The target was a YlbF family regulator from Bacillus: MKALLEQGPALETIIRGSREYQLLRKLAAEINADPAARQLIEDFRSIHHLLQEKQIRGENLSPADIQKLQVLESGLMQNPKTASYLQAEEQIFQAIQELNMMLARPMDEIYSGV

The starting binder was an antibody Fv: VH: QVQLQESGPGLVKPSETLSLTCTVSGFYNRYYSIHWVRQAPGKGLEWLGVIIPYGFTIYNTPFTSRLTISVDTSKNQFSLKLSSVTAADTAVYYCARSRFTGIGHWGQGTLVTVSS VL: EIVLTQSPDFQSVTPKEKVTITCRASQSVNKNLHWYQQKPDQSPKLLIKHANQLASGIPSRFSGSGSGTDFTLTINSLEAEDAATYYCQQYNNYPVTFGQGTKLEIK

The predicted pose of the binder on its target:
């Protein structure tokens, strides 16, 4: 397993040099400098914290909670900075997920025999 | 790339419960929702419901008494149960992933026939 | 529930022509409308998100427009592989709803 972990720095360098990562860094700075975009991200984080707390407590989701989430999600997709940020973030995570699937294949072979 | 795969029995008897599983391979993100959509042979798309982040569910009105959508996070598996089925429930059933409300990734679908 | 009505239900078209499909919502959905393409025996494929944003990997001959209650999907130069059924879908309100579909065939 040591040899596998030694490949990590090369993979990290590839991600850091990617168009998507550089775009994410640029957009994160632009969002932070834009009060409207920053507020959208902060509100989005707040509603997700609320949902997590309600899940832990076993509470129901109110119609008002659902509407607030819908409005925030629509706003995030319609703001050019947050929409581009979310698109770039997704592209990076999709690539990481595909790599993770490739690395998991040997274990999946063992589990499919069970 | 994200892959979704539906599985379950292709034949269900009337009055019984239709039970399907959707396996989402690879990356799991708490910001994604899983929808269930069905399509009767030769017909259009009908939205059944969604499970959103943190396990909350929203069902289409005609199905609120018969439909249960759930998740097993230990297996990255999403389940659909539709009780008291009739021939009208014969359809191809899709699971699909959205980030926010945009459904971008669909499973290949599984045909469920309700017949004696 | 928001009803989406597509027009036409069916259209037979010649390659290279411009094709226009409309979707009318029973109440405003702002720009919260998607367009999907479904070929025979295949899953739906996202074409247009947020009324006018081209989805990843979709050819530029596809475009969307509209806001509120009236939306249009346009194929500017039809290709043979564009023969499919097209659906609009709103996500402004739960329940999520789809239009009845528009089937395009090639002459």

The site was mostly helical, with contacts concentrated between target residues Phe44 and Gln97. Binder residues carry the prefix H: (heavy chain) or L: (light chain) and are numbered sequentially along each chain; target residues have no prefix. All structures and binding effects were computed from models, not measured. Each variant was compared with the parent sequence, the best design up to that point.

## Variant 1

H:Tyr54Phe+L:Tyr94Asp changed two tyrosines. H:Tyr54 lay against His48, Leu51, Gln52 and Gln55, with a backbone hydrogen bond to Gln55, while L:Tyr94 contacted Ile66 and Gln70. The variant was predicted to underperform the parent sequence. H:Phe54 kept its contacts, whereas L:Asp94 traded its packing for a hydrogen bond to Gln70, the likelier source of the loss.

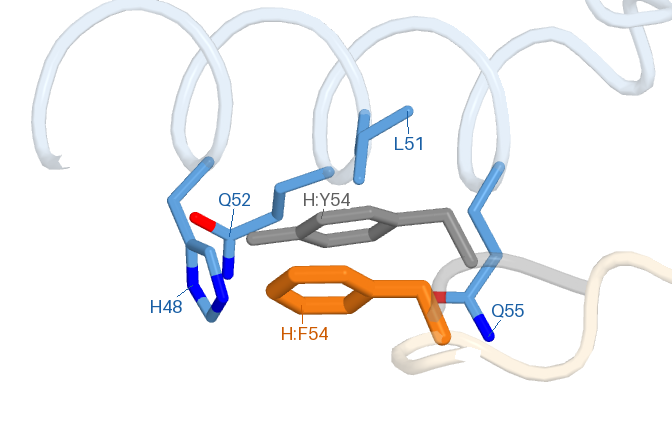
H:Tyr54Phe with His48, Leu51, Gln52 and Gln55 (old side chain gray, new orange, target residues blue). The close-ups each come from a single predicted structure, whose polar contacts are dashed; the description keeps to bonds found in a majority of the models.

## Variant 2

H:Arg99Phe replaced a CDR-H3 arginine that formed a salt bridge with Glu89. Following the mutation, the modelled complex showed essentially unchanged binding. The ring rested on Leu86, so nonpolar contact may have offset the lost charge pair.

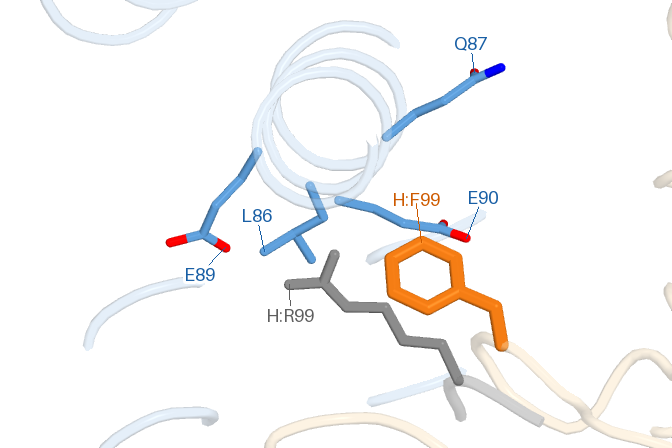
H:Arg99Phe with Leu86, Gln87, Glu89 and Glu90.

## Variant 3

H:Arg97Lys shortened a CDR-H3 side chain salt-bridged to Glu90. Predicted binding was preserved. Lysine only grazed Glu90, suggesting that the intact bridge was dispensable here.

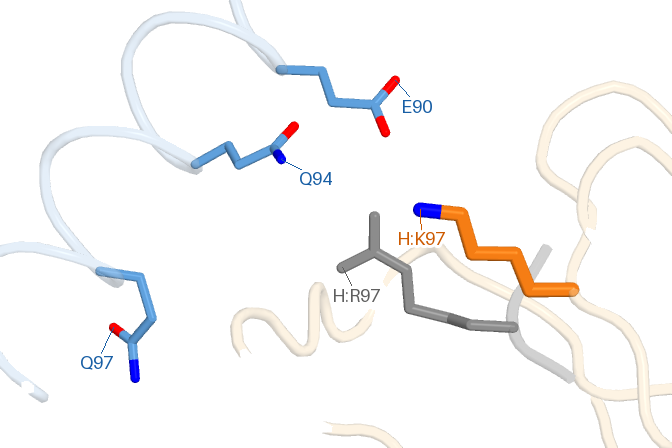
H:Arg97Lys with Glu90, Gln94 and Gln97.

## Variant 4

L:Lys31Leu+L:Tyr94Phe altered a CDR-L1 lysine in faint contact with Gln78 and the CDR-L3 tyrosine on Ile66 and Gln70. With both applied, binding was expected to stay flat. Leucine remained peripheral and phenylalanine kept both contacts, consistent with the ring mattering more than its hydroxyl.

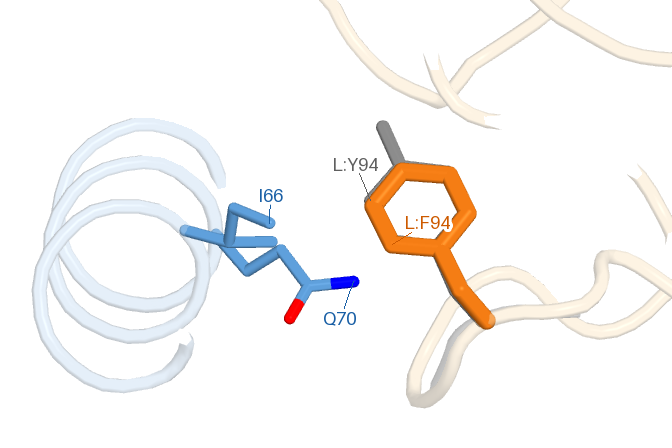
L:Tyr94Phe with Ile66 and Gln70.

## Variant 5

L:Gln53Ile replaced a CDR-L2 glutamine that brushed Met77. The prediction was that binding held steady. Isoleucine found no stable partner, so its added nonpolar surface probably went unused.

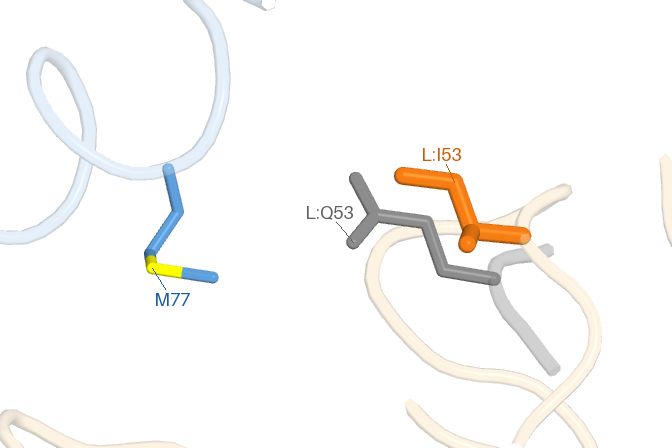
L:Gln53Ile with Met77.

## Variant 6

H:Ile52Leu moved the branch point of a CDR-H2 side chain that just reached Leu61 and Leu69. The binder bearing it performed like the parent sequence in the models. Leucine touched the same pair just as lightly, apparently too loosely for shape to matter.

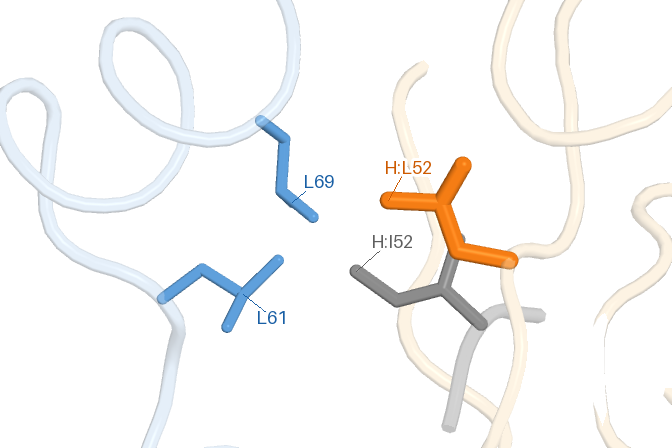
H:Ile52Leu with Leu61 and Leu69.

## Variant 7

H:Phe56Leu removed a CDR-H2 ring seated among Leu51, Lys54, Gln55 and Leu61. Afterwards, the modelled complex showed impaired binding. Leucine lost Gln55, although H:Ile52 gained contact with Leu51 and H:Ile58 with Leu61. The smaller side chain probably covered this surface less fully.

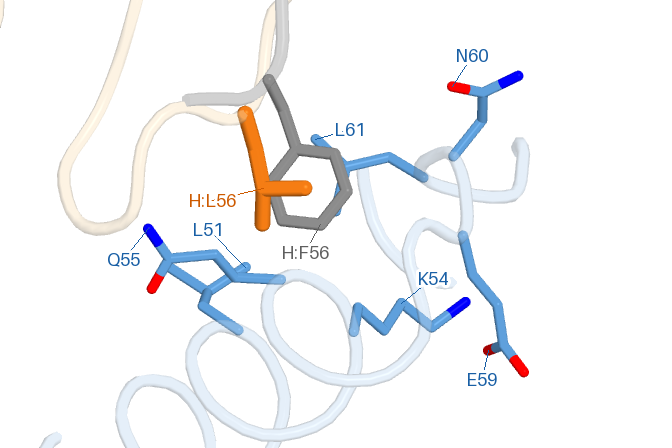
H:Phe56Leu with Leu51, Lys54, Gln55 and Leu61.

## Variant 8

H:Tyr32His+H:Thr101Asn changed two marginal contacts, from CDR-H1 to Glu90 and from CDR-H3 to Glu73. Predicted binding improved, and this variant replaced the starting design as the parent sequence. H:His32 hydrogen-bonded to Glu90 and H:Asn101 to Glu73, while H:Phe27 and H:Arg99 also closed against Glu90. Supplying donors to the carboxylates plausibly helped, but neither mutation was tested alone.

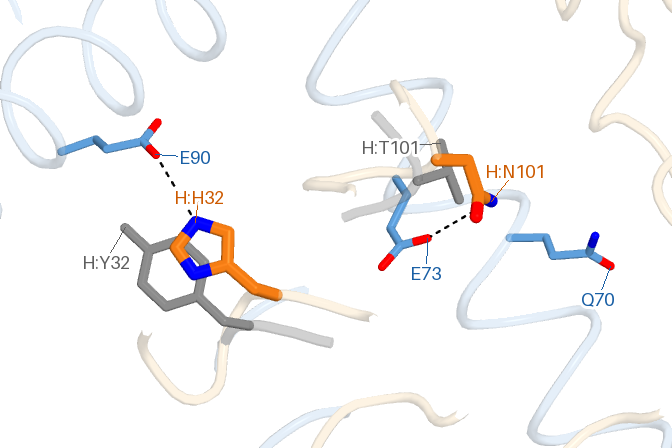
H:Tyr32His+H:Thr101Asn with Gln70, Glu73 and Glu90.

## Variant 9

H:Tyr54Asn put a small amide in place of the ring spanning His48, Leu51, Gln52 and Gln55. Binding was predicted to fall sharply. Asparagine retained only Leu51 and the backbone bond to Gln55; packing of H:Phe27 on Gln97 and H:Arg99 on Glu90 also disappeared. It was probably too short to cover this helix face.

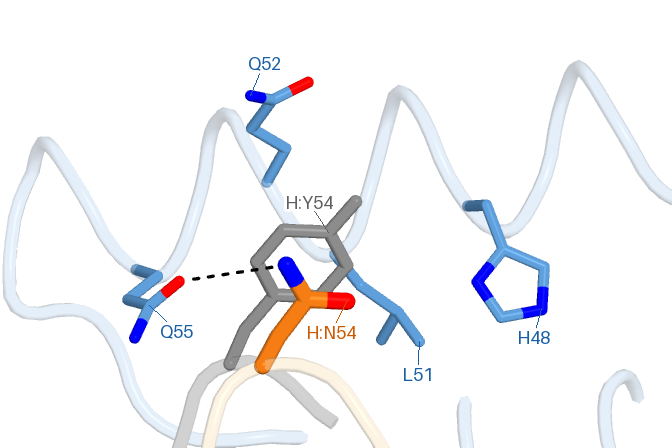
H:Tyr54Asn with His48, Leu51, Gln52 and Gln55.

## Variant 10

H:Phe56Leu, now in the newer parent sequence, again removed the ring contacting Leu51, Lys54, Gln55 and Leu61. Computed binding deteriorated severely. The variant could not be placed reliably on the target, leaving no contacts to explain the larger loss.

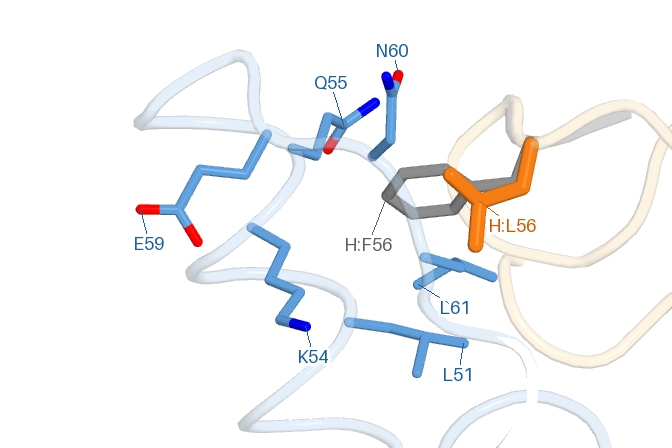
H:Phe56Leu laid onto the earlier design's pose, with Leu51, Lys54, Gln55 and Leu61.

## Variant 11

H:Tyr54Met+H:Arg97Phe replaced both the ring lying between His48 and Gln55 and the arginine paired with Glu90. This binder was predicted to underperform the parent sequence. Methionine kept Leu51, Gln52 and the backbone bond but no longer packed against His48 or Gln55, and H:Phe97 made no lasting contact. Either change could have been responsible.

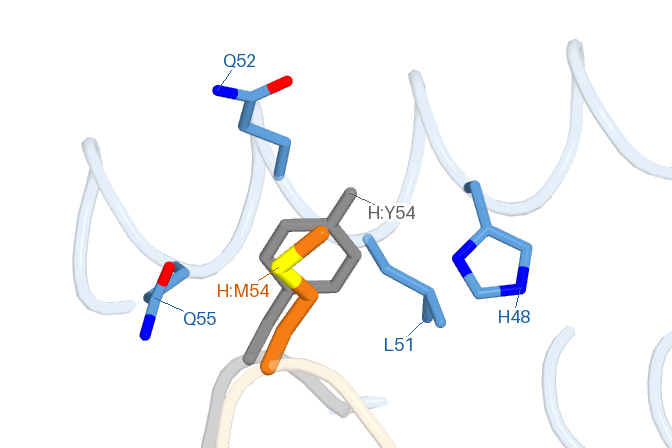
H:Tyr54Met with His48, Leu51, Gln52 and Gln55.

## Variant 12

L:His50Leu changed a CDR-L2 histidine that leaned on Gln78 in the parent sequence. Following the mutation, the modelled complex showed improved binding, and the variant was carried forward. Leucine settled against Met77, whose nonpolar side chain likely suited an aliphatic partner. The gain came despite the loss of the H:Asn101 bond to Glu73 and the H:Phe100 contact with Leu76.

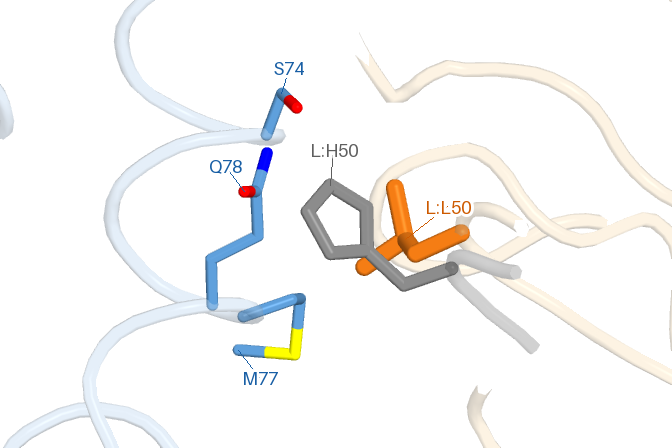
L:His50Leu with Ser74, Met77 and Gln78.

## Variant 13

H:Tyr54Glu+H:Asn101Trp replaced the tyrosine, which now hydrogen-bonded to His48 besides making its usual contacts, and an asparagine skimming Glu73 and Ser74. Predicted binding was strongly impaired. Glutamate kept both hydrogen bonds but lost packing against His48 and Gln55. Tryptophan lay on Glu73 and Met77, H:Phe56 reached Asn60, and L:Gln53 lost a bond to the Met77 backbone. Removing the tyrosine ring was a plausible cause, though the bulky tryptophan may have contributed.

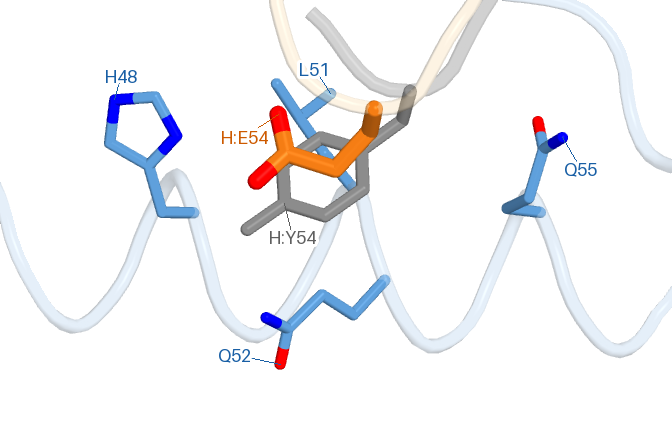
H:Tyr54Glu with His48, Leu51, Gln52 and Gln55.

## Variant 14

H:Arg99Tyr replaced an arginine that by then bonded to the Leu86 backbone and lay against Glu90 in a salt bridge. Binding was expected to stay level. Tyrosine contacted Met77 and Glu90 and bonded to the Gln87 backbone. H:Tyr28 gained Phe93 and H:Tyr31 gained Glu89, but H:Phe27 left Glu90, Phe93 and Gln94, so gains and losses may have cancelled.

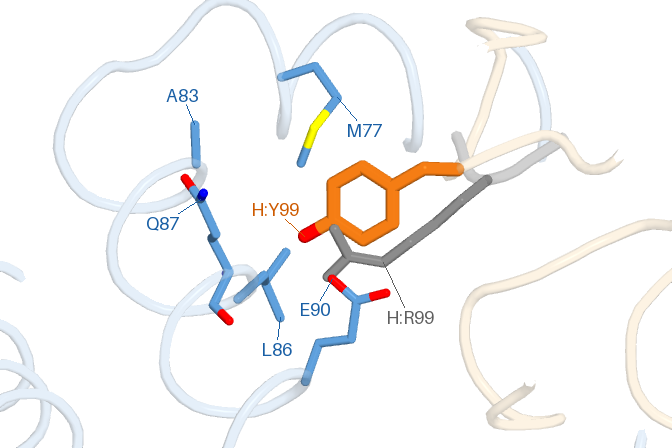
H:Arg99Tyr with Met77, Leu86, Gln87 and Glu90.

## Variant 15

H:Asn101Ser shortened a residue left in only slight contact with Glu73 and Ser74. In the prediction, binding held steady. Serine merely brushed Met77, suggesting that asparagine contributed little in this parent sequence.

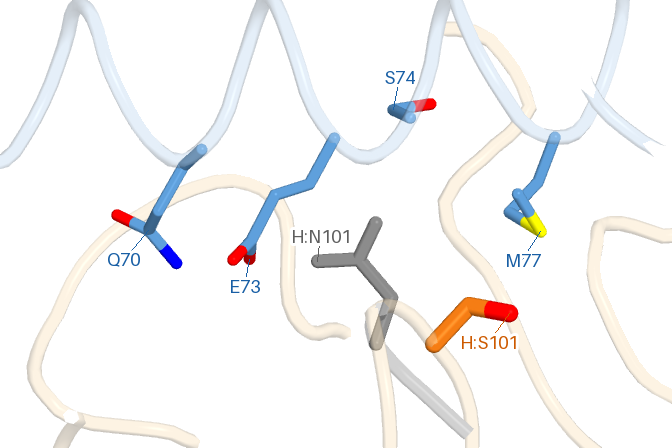
H:Asn101Ser with Gln70, Glu73, Ser74 and Met77.

## Variant 16

H:Arg99Phe recurred, this time removing the arginine's links to Glu90 and the Leu86 backbone. The binder bearing it was predicted to outperform the parent sequence and took its place. Phenylalanine fitted against Met77, Leu86, Gln87 and Glu90. H:Tyr28 gained Phe93 and H:Tyr31 gained Leu86, while H:Phe27 exchanged packing on Glu90, Phe93 and Gln94 for a backbone bond to Gln97.

The same mutation had been neutral in variant 2, where the ring packed only against Leu86, so the intervening changes probably let it seat more fully. Tyrosine, with its extra hydroxyl, may have fitted less closely.

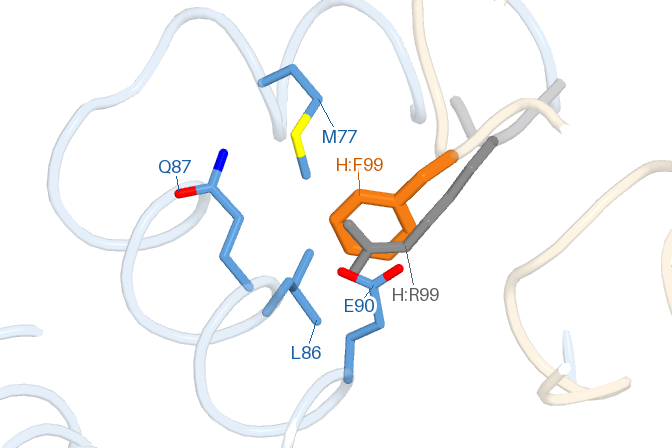
H:Arg99Phe with Met77, Leu86, Gln87 and Glu90.

## Variant 17

H:Tyr28Met replaced the CDR-H1 ring resting on Phe93. The resulting complex showed weaker predicted binding. Methionine scarcely reached Gln97, and H:Tyr31 lost Leu86 and Glu89. H:Phe27 returned to Glu90 and Phe93, and H:Gly26 made a backbone bond to Gln97, without compensating. The aromatic pairing may have helped position the loop.

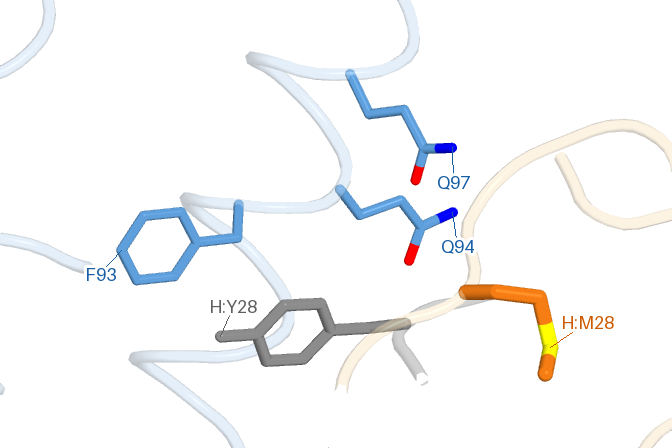
H:Tyr28Met with Phe93, Gln94 and Gln97.

## Variant 18

H:Tyr54Phe alone removed the hydroxyl from the ring on His48, Leu51, Gln52 and Gln55. Predicted binding was preserved, and the parent sequence was kept. Phenylalanine retained all these contacts and the backbone bond, while H:Tyr31 replaced H:Pro53 against His48. The hydroxyl thus seemed dispensable, pointing to L:Tyr94Asp as the liability in variant 1, although the parent sequences differed.

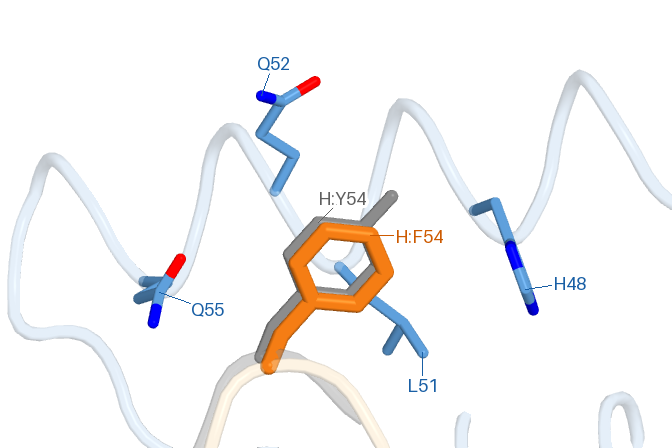
H:Tyr54Phe with His48, Leu51, Gln52 and Gln55.

## Best design and target preferences

Variant 16 was the best overall, combining H:Tyr32His+H:Arg99Phe+H:Thr101Asn+L:His50Leu. Its interface was modelled with confidence, and its predicted binding far exceeded that of the starting design.

Its sequence was: VH: QVQLQESGPGLVKPSETLSLTCTVSGFYNRYHSIHWVRQAPGKGLEWLGVIIPYGFTIYNTPFTSRLTISVDTSKNQFSLKLSSVTAADTAVYYCARSFFNGIGHWGQGTLVTVSS VL: EIVLTQSPDFQSVTPKEKVTITCRASQSVNKNLHWYQQKPDQSPKLLIKLANQLASGIPSRFSGSGSGTDFTLTINSLEAEDAATYYCQQYNNYPVTFGQGTKLEIK

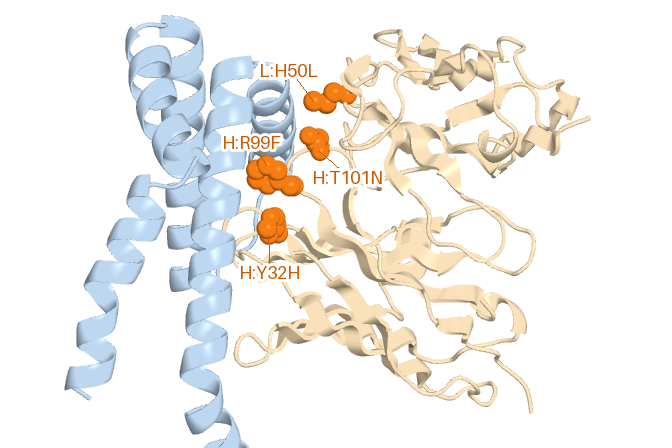
The whole final complex, with the target pale blue, the binder pale orange and side chains differing from the start as orange spheres.

The predictions favored aromatic rings laid against the target's helices: tyrosine or phenylalanine at H:54 between His48 and Gln55, phenylalanine at H:56 beside Leu51 and Leu61, tyrosine at H:28 on Phe93, and tyrosine or phenylalanine at L:94 on Ile66 and Gln70. Around Met77 and Leu86 they favored a nonpolar cluster of L:Leu50 and H:Phe99 alongside H:Phe100, which was never varied. The benefit of H:Phe99 appeared only with the other retained mutations present.

Glu90 had polar partners in H:His32, whose benefit was not isolated, and H:Arg97, for which lysine was tolerated. A small polar residue sufficed at H:101, and the changes tried at H:52, L:31 and L:53 made little difference. The predictions argued mainly against replacing the contact rings with smaller, flexible or acidic side chains, even when hydrogen bonds were kept or gained.